Side-chain swaps in a minibinder against a BetI-type repressor

The target was a bacterial BetI-type transcriptional repressor C-terminal domain-containing protein.

Target sequence: MHRARKRIEGLDRGLPDLEYAQAVAEEVLPLDAERRIEMEVWLALSVGSLNDRELQNMCATSDQALQRLCVRLVERLHYGAVGGGKEASAELEARRLHALLDGLALQLIRQTAESPATWACEVVRAHLRGLLTN

Starting binder sequence: SARAFFQIIHNNIESSRESQPPGAYREAMRLVNLAIETNSLDLEIEYTRELIQSLKEGFKRSTEVDIIIDSLEDFLAFLESRQ

Computed backbone of the complex, before any changes:
Amino acid sequence: MHRARKRIEGLDRGLPDLEYAQAVAEEVLPLDAERRIEMEVWLALSVGSLNDRELQNMCATSDQALQRLCVRLVERLHYGAVGGGKEASAELEARRLHALLDGLALQLIRQTAESPATWACEVVRAHLRGLLTN
Amino acid sequence: SARAFFQIIHNNIESSRESQPPGAYREAMRLVNLAIETNSLDLEIEYTRELIQSLKEGFKRSTEVDIIIDSLEDFLAFLESRQ
Repeated sequence: MHRARKRIEGLDRGLPDLEYAQAVAEEVLPLDAERRIEMEVWLALSVGSLNDRELQNMCATSDQALQRLCVRLVERLHYGAVGGGKEASAELEARRLHALLDGLALQLIRQTAESPATWACEVVRAHLRGLLTN
Repeated sequence: SARAFFQIIHNNIESSRESQPPGAYREAMRLVNLAIETNSLDLEIEYTRELIQSLKEGFKRSTEVDIIIDSLEDFLAFLESRQ
């Protein structure tokens, strides 16, 4: 999470809301050799946490950080939408976005490194666009 | 748990075999295998520290090597917090 957070901090916050949200989401997906190694490590720790309470606490911290990131993205997209966002709706949509990113990461890691990953970026963009227009 | 993490590290070091000096490669592989095999927190910490130092001193740096080192440093902090 540390390296992805630093990359996210380096993103231009002045980007249009959809472009910014997509760029942030792409920093936590295994879309290149660097991010694949990061995801491999994260998944190994996550599997290990099933039987280790202290590791479980460490993974929960990182998971909570990703959830907070998802809340911020949803709020940014809802703020840009007509009528603004509702807090309860934002929490549910943040859970959906978080689950989507986890699922995409798992599918991407199960492919070979040479497999195209652009489909995952398209899924993210379609989802985020839906949040922006509604 | 710790074994799964060290297995991922092992695999990524192994993938660098052709890119690294043979002596540095062998030392890093020795240390990560020791980390996989131990059940002692103190030894896990010791081998992780030695592995980090071995990579910093012996490996040709690349983005992939930097990620391995960063991952080991983060995991070392976790292990030390368990003491």

Every structure and binding change described here was computed, not measured.

Round 1 tested E64F, in helix 4 of the binder, and predicted affinity was lower than for the starting design. E64 had rested against target I37, whereas the phenylalanine hardly reached it. Binder I68 picked up a contact with I37, but binder I8 came away from target V41 and binder R82 stopped packing against target E54. The ring apparently found no surface to bury itself against, so the starting design remained the parent.

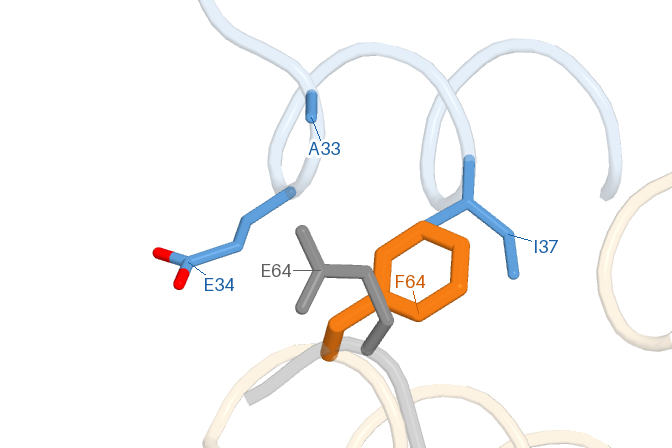
The E64F swap near target A33, E34 and I37, with the old side chain in gray, the new one in orange and target residues in blue. The close-ups each come from a single predicted structure, whose polar contacts are dashed; only those that persist from model to model count as bonds in the text.

In round 2, S1F at the binder's N-terminus was predicted to diminish binding. The serine had only grazed target A44, G48, D52 and L55. Phenylalanine settled against the last three, while binder I8 again lost target V41. Covering the charged D52 with a nonpolar ring may have cost more than the new packing returned. S1 was kept.

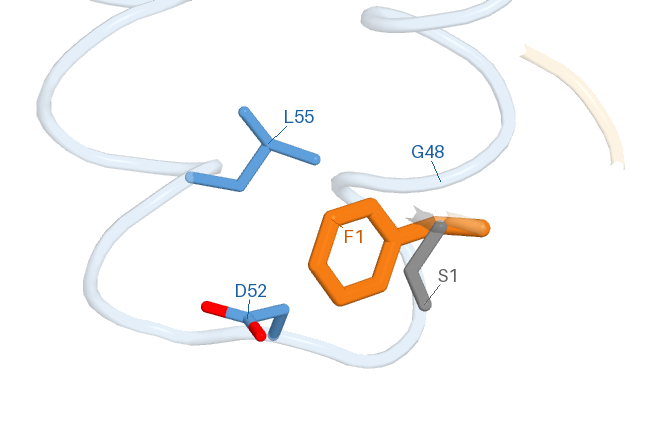
The S1F swap, shown with target G48, D52 and L55.

Round 3 made the helix 4 swap D70A, which the calculation disfavored. In the parent, D70 lay against target R3 and formed a salt bridge with it. The variant could not be placed reliably on the target, so its contacts could not be read. Alanine has neither the charge nor the reach of aspartate, which made loss of the ion pair the likely cause. The swap was dropped.

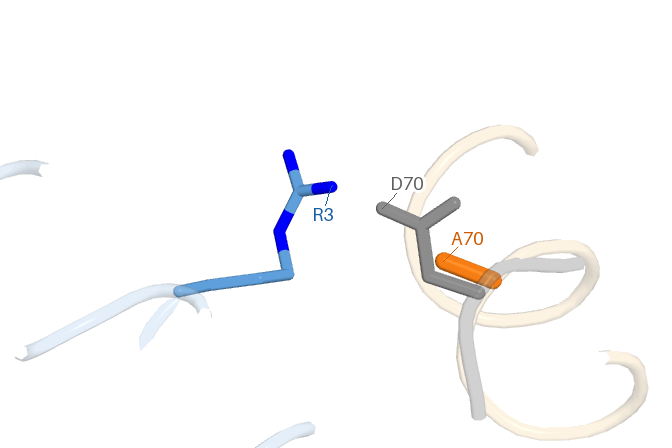
The D70A swap beside target R3.

With A4L in round 4, the binder was predicted to bind far better. A4, on helix 1, had scarcely reached target A44. Leucine packed against both A44 and its neighbor on the target helix, V47. These nonpolar side chains suit an aliphatic partner, and the longer residue probably buried a patch that alanine had left open. The A4L variant became the parent.

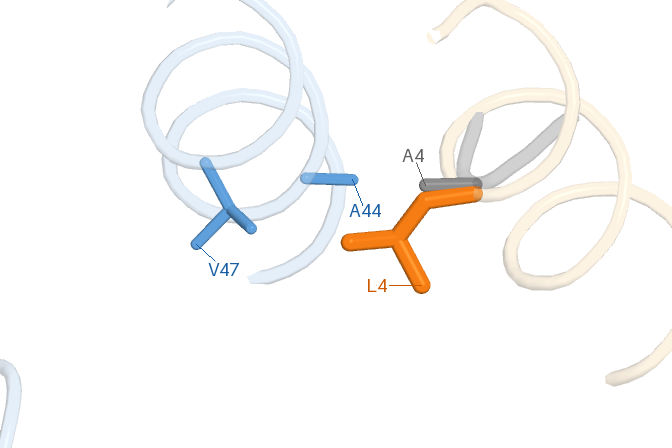
The A4L swap, shown with target A44 and V47.

Round 5 introduced I8V, one turn along helix 1, and predicted affinity was higher. In the new parent, I8 touched target E40, V41 and A44. Valine, shorter by one carbon, held on to E40 and V41 and gave up A44. With binder L4 already covering A44, the smaller residue may have let the helices fit together more comfortably, though the contacts alone did not establish this. The parent was now A4L/I8V.

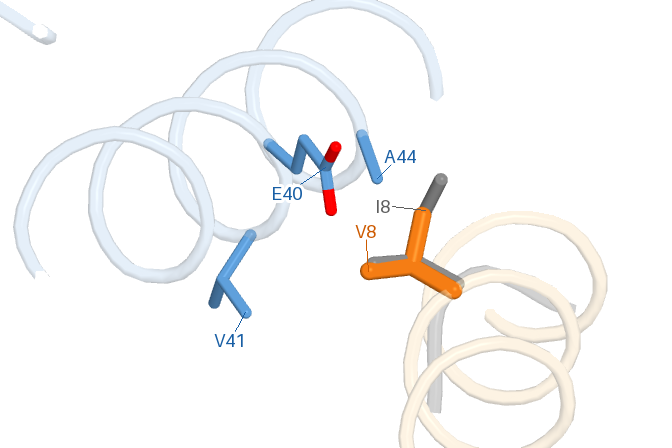
The I8V swap next to target E40, V41 and A44.

T63P, in round 6, left predicted binding about where it was. Threonine and proline both leaned on target E34 from helix 4. Proline often disrupts a helix but is better tolerated near its beginning, which may have applied here. With no clear gain, T63 stayed.

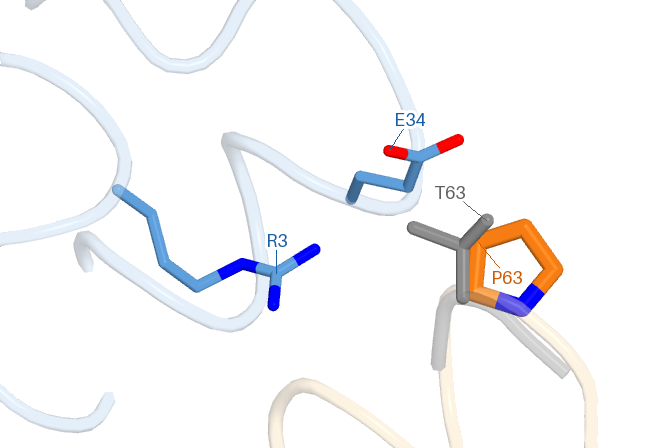
The T63P swap, shown with target R3 and E34.

Round 7 tried F78I, toward the far end of helix 4, and the variant was predicted to bind worse. F78 had spread across target E54, L55 and M58, while isoleucine reached only E54 and M58. Elsewhere, binder V8 gained target A44 and binder I67 lost target E38. A compact, branched side chain seemed to cover this surface less well than a broad ring. The parent kept F78.

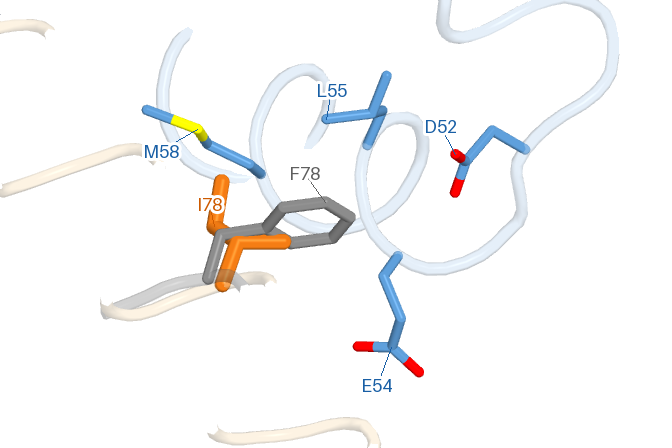
The F78I swap among target D52, E54, L55 and M58.

In round 8, the calculation was roughly indifferent to F78Y. Tyrosine lay against target E54 and M58 and hydrogen-bonded to the backbone of E54, but no longer packed against L55. The backbone of binder S1 gained a hydrogen bond to target D52, and binder V8 and F75 reached target A44 and M58, respectively. Against that, binder I67 lost target E38 and binder R82 lost its salt bridge to D52. Since isoleucine and tyrosine both gave up L55, that loss alone could not explain round 7; the ring or the added contacts may have made the difference. The parent was unchanged.

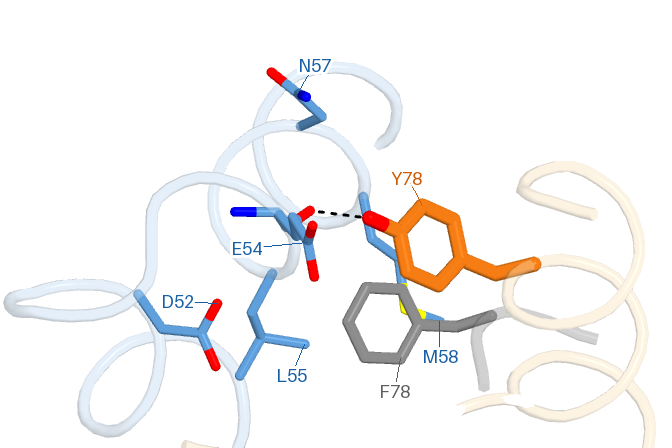
The F78Y swap, shown with target D52, E54, L55, N57 and M58.

Round 9 placed I67K in helix 4, and predicted affinity was far lower. I67 had sat among target R3, E34, I37 and E38. The lysine variant gave no trustworthy binding arrangement. Although the two glutamates might seem to invite a positive charge, lysine would also have had to fit its long side chain beside the positive R3 and the nonpolar I37. Crowding, repulsion or burial of the charge could each have contributed, and the swap was discarded.

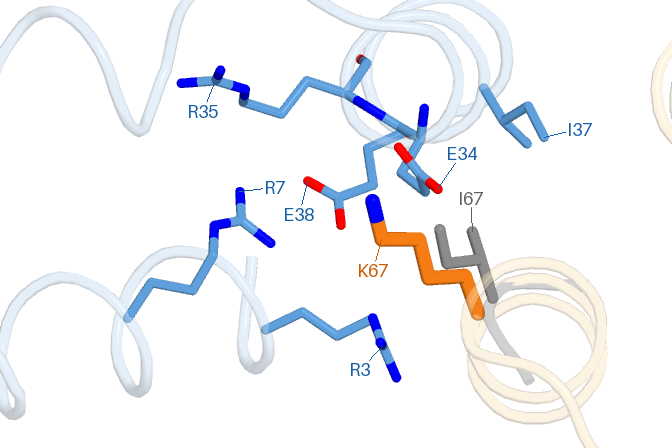
The I67K variant laid onto the parent's pose, with target R3, R7, E34, R35, I37 and E38.

F75V, the helix 4 swap of round 10, made little difference to predicted binding. F75 had packed against target L45, and valine only brushed it. That contact apparently contributed little, perhaps because binder F5 also covered L45. F75 was retained.

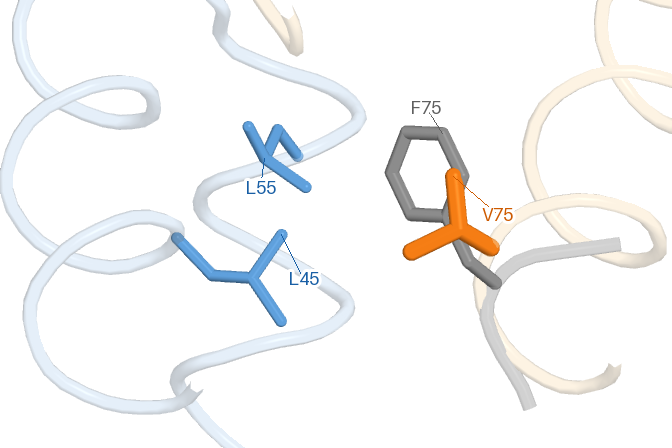
The F75V swap near target L45 and L55.

In round 11, I67A was predicted to boost binding. Alanine kept the contacts with target R3 and I37 and shed those with E34 and E38. Nearby, binder E64 gained target A33 and binder I68 gained I37. A small side chain plausibly let this part of helix 4 settle closer to the target, while taking nonpolar bulk away from two acidic residues. This also fitted the poor result with lysine. The swap was carried forward, making the parent A4L/I8V/I67A.

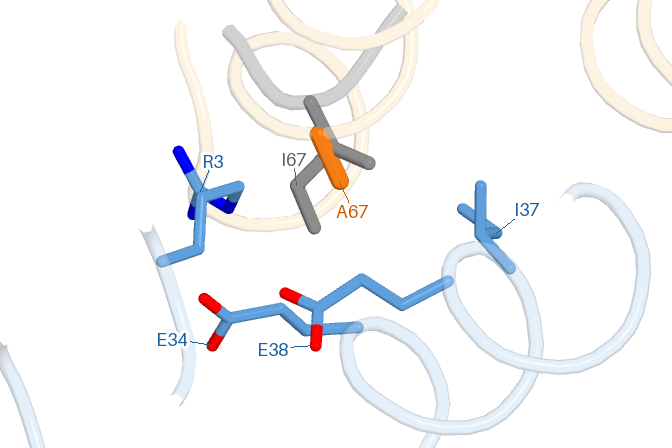
The I67A swap, shown with target R3, E34, I37 and E38.

Round 12 tested D70Y, and the variant was predicted to bind worse than the parent. Tyrosine still lay against target R3 but could not form the salt bridge. Binder A67 also lost its contact with R3, while binder R82 gained packing against target E54. An aromatic ring can stack on arginine, but here it seemed a poor substitute for a negative charge. D70 stayed.

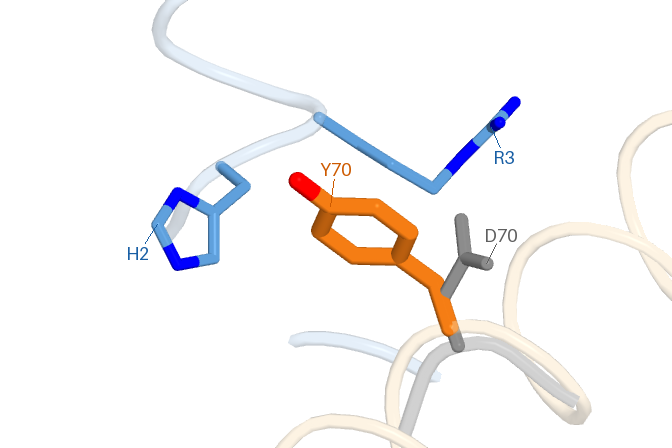
The D70Y swap beside target H2 and R3.

Round 13 made the swap D66S, with predicted affinity essentially unchanged. Both aspartate and serine at this helix 4 position were at the very edge of contact with target R3. Unlike binder D70, D66 had no salt bridge to lose, which probably explained why its charge was dispensable. The swap was not adopted.

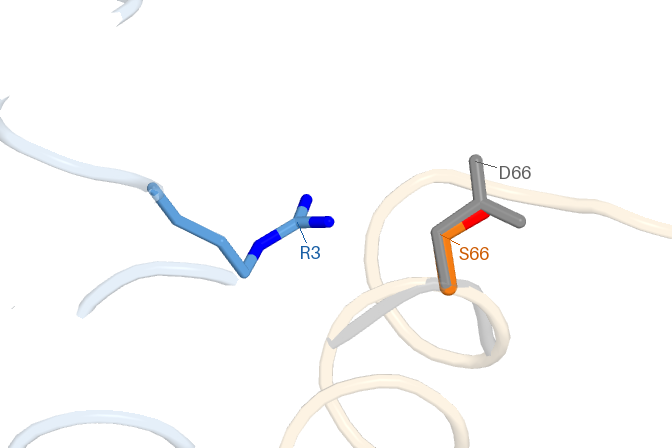
The D66S swap, shown with target R3.

In round 14, L4F was predicted to bind about as well as the parent. Phenylalanine covered target A44 and V47, just as leucine had. The patch appeared to need a nonpolar residue large enough to reach it, with no further reward for an aromatic ring. L4 was kept.

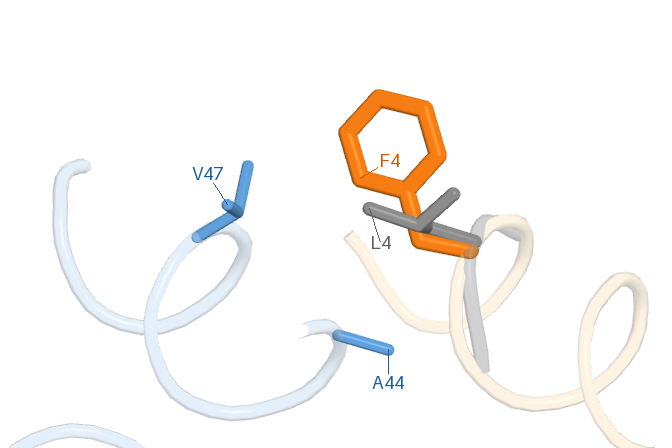
The L4F swap next to target A44 and V47.

A67W, in round 15, was strongly disfavored by the calculation. Alanine had fitted against target R3 and I37, but with tryptophan no dependable placement of the binder emerged. The large ring most likely could not fit between helix 4 and the target. With alanine ahead of isoleucine, and both lysine and tryptophan far behind, limited space was the simplest reading of this position. The parent kept A67.

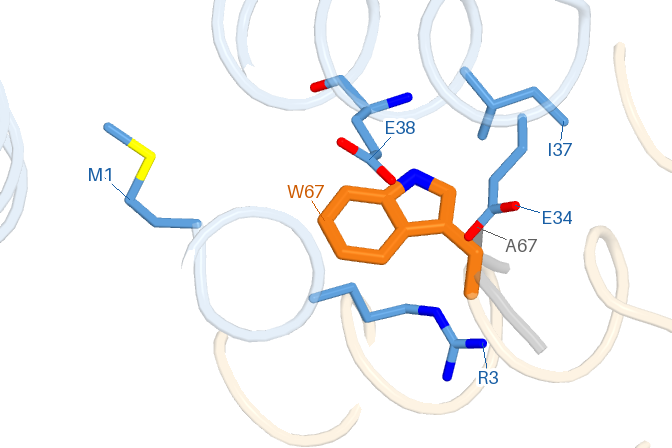
The A67W swap, shown with target M1, R3, E34, I37 and E38.

Round 16 tried S1D, and predicted binding held about level. In this parent, S1 made a hydrogen bond to target D52. Aspartate lost that bond and only skimmed target G48, D52 and L55. The bond therefore seemed to be worth little, as is common at an exposed chain end. S1 remained in place.

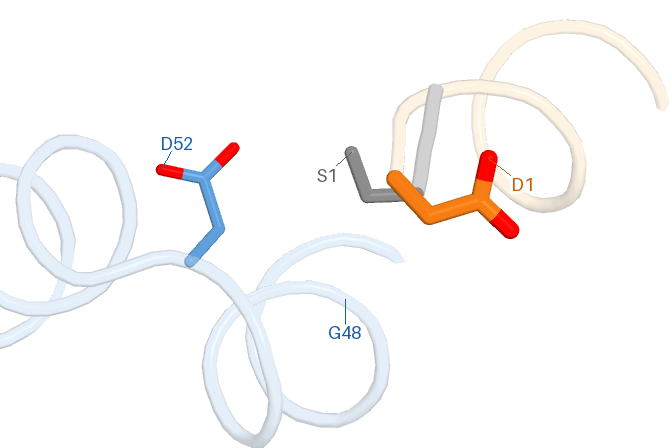
The S1D swap near target G48 and D52.

In round 17, D70M was predicted to diminish binding. Methionine stayed in contact with target R3 without the salt bridge. As with tyrosine, binder A67 lost R3 and binder R82 gained packing against target E54. Small, aromatic and flexible uncharged replacements had all fallen short of aspartate, pointing to its charge as the useful feature. The swap was set aside.

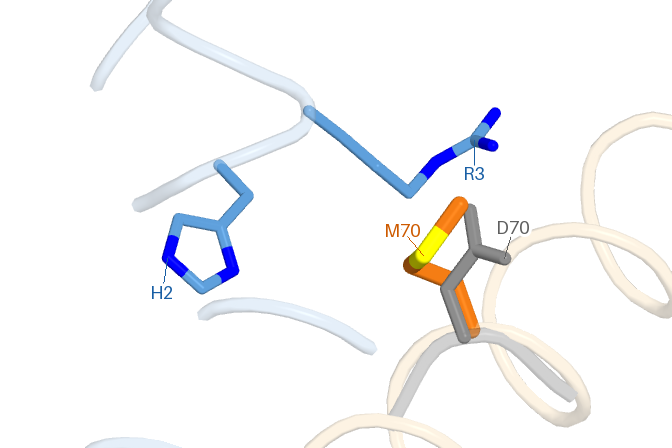
The D70M swap, shown with target H2 and R3.

The best design of the series was A4L/I8V/I67A, which was predicted to bind far better than the starting design and had a confidently modelled interface.

Final binder sequence: SARLFFQVIHNNIESSRESQPPGAYREAMRLVNLAIETNSLDLEIEYTRELIQSLKEGFKRSTEVDAIIDSLEDFLAFLESRQ

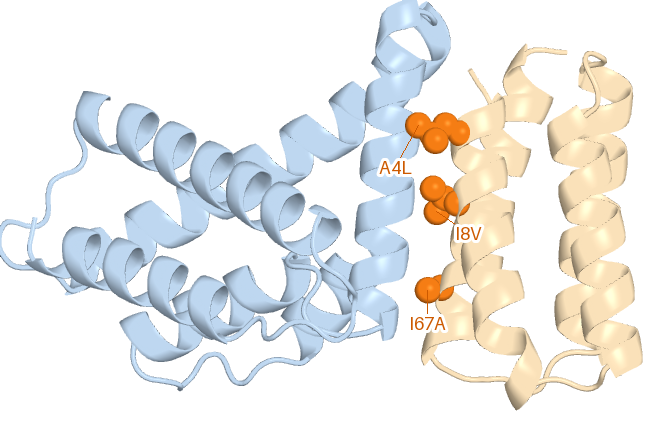
The whole final complex, with the target in pale blue, the binder in pale orange and the side chains changed by A4L/I8V/I67A as orange spheres.

Overall, the predictions favored a binder that laid helices 1 and 4 over the target's nonpolar I37, V41, A44, L45 and V47, with salt bridges on either side. On helix 1, they favored a sizeable hydrophobic residue at position 4, either leucine or phenylalanine, to cover target A44 and V47. Alongside L4, valine was preferred to isoleucine at position 8. Binder F5, against target V41 and L45, and binder N12, hydrogen-bonded to target E40, also belonged to the modelled interface but were never varied.

On helix 4, the predictions favored a small residue at position 67, aspartate at 70 to pair with target R3, and an aromatic ring at 78 over target E54 and M58. Binder R82 formed salt bridges with target D52 and E54, and binder D74 hydrogen-bonded to target H2, though neither was tested. Binder positions 63, 66 and 75 each tolerated the one swap tried, and position 1 accepted aspartate. The changes to avoid, by these calculations, were a long or bulky side chain at 67, loss of the negative charge at 70, isoleucine in place of the ring at 78, and phenylalanine at 1 or 64.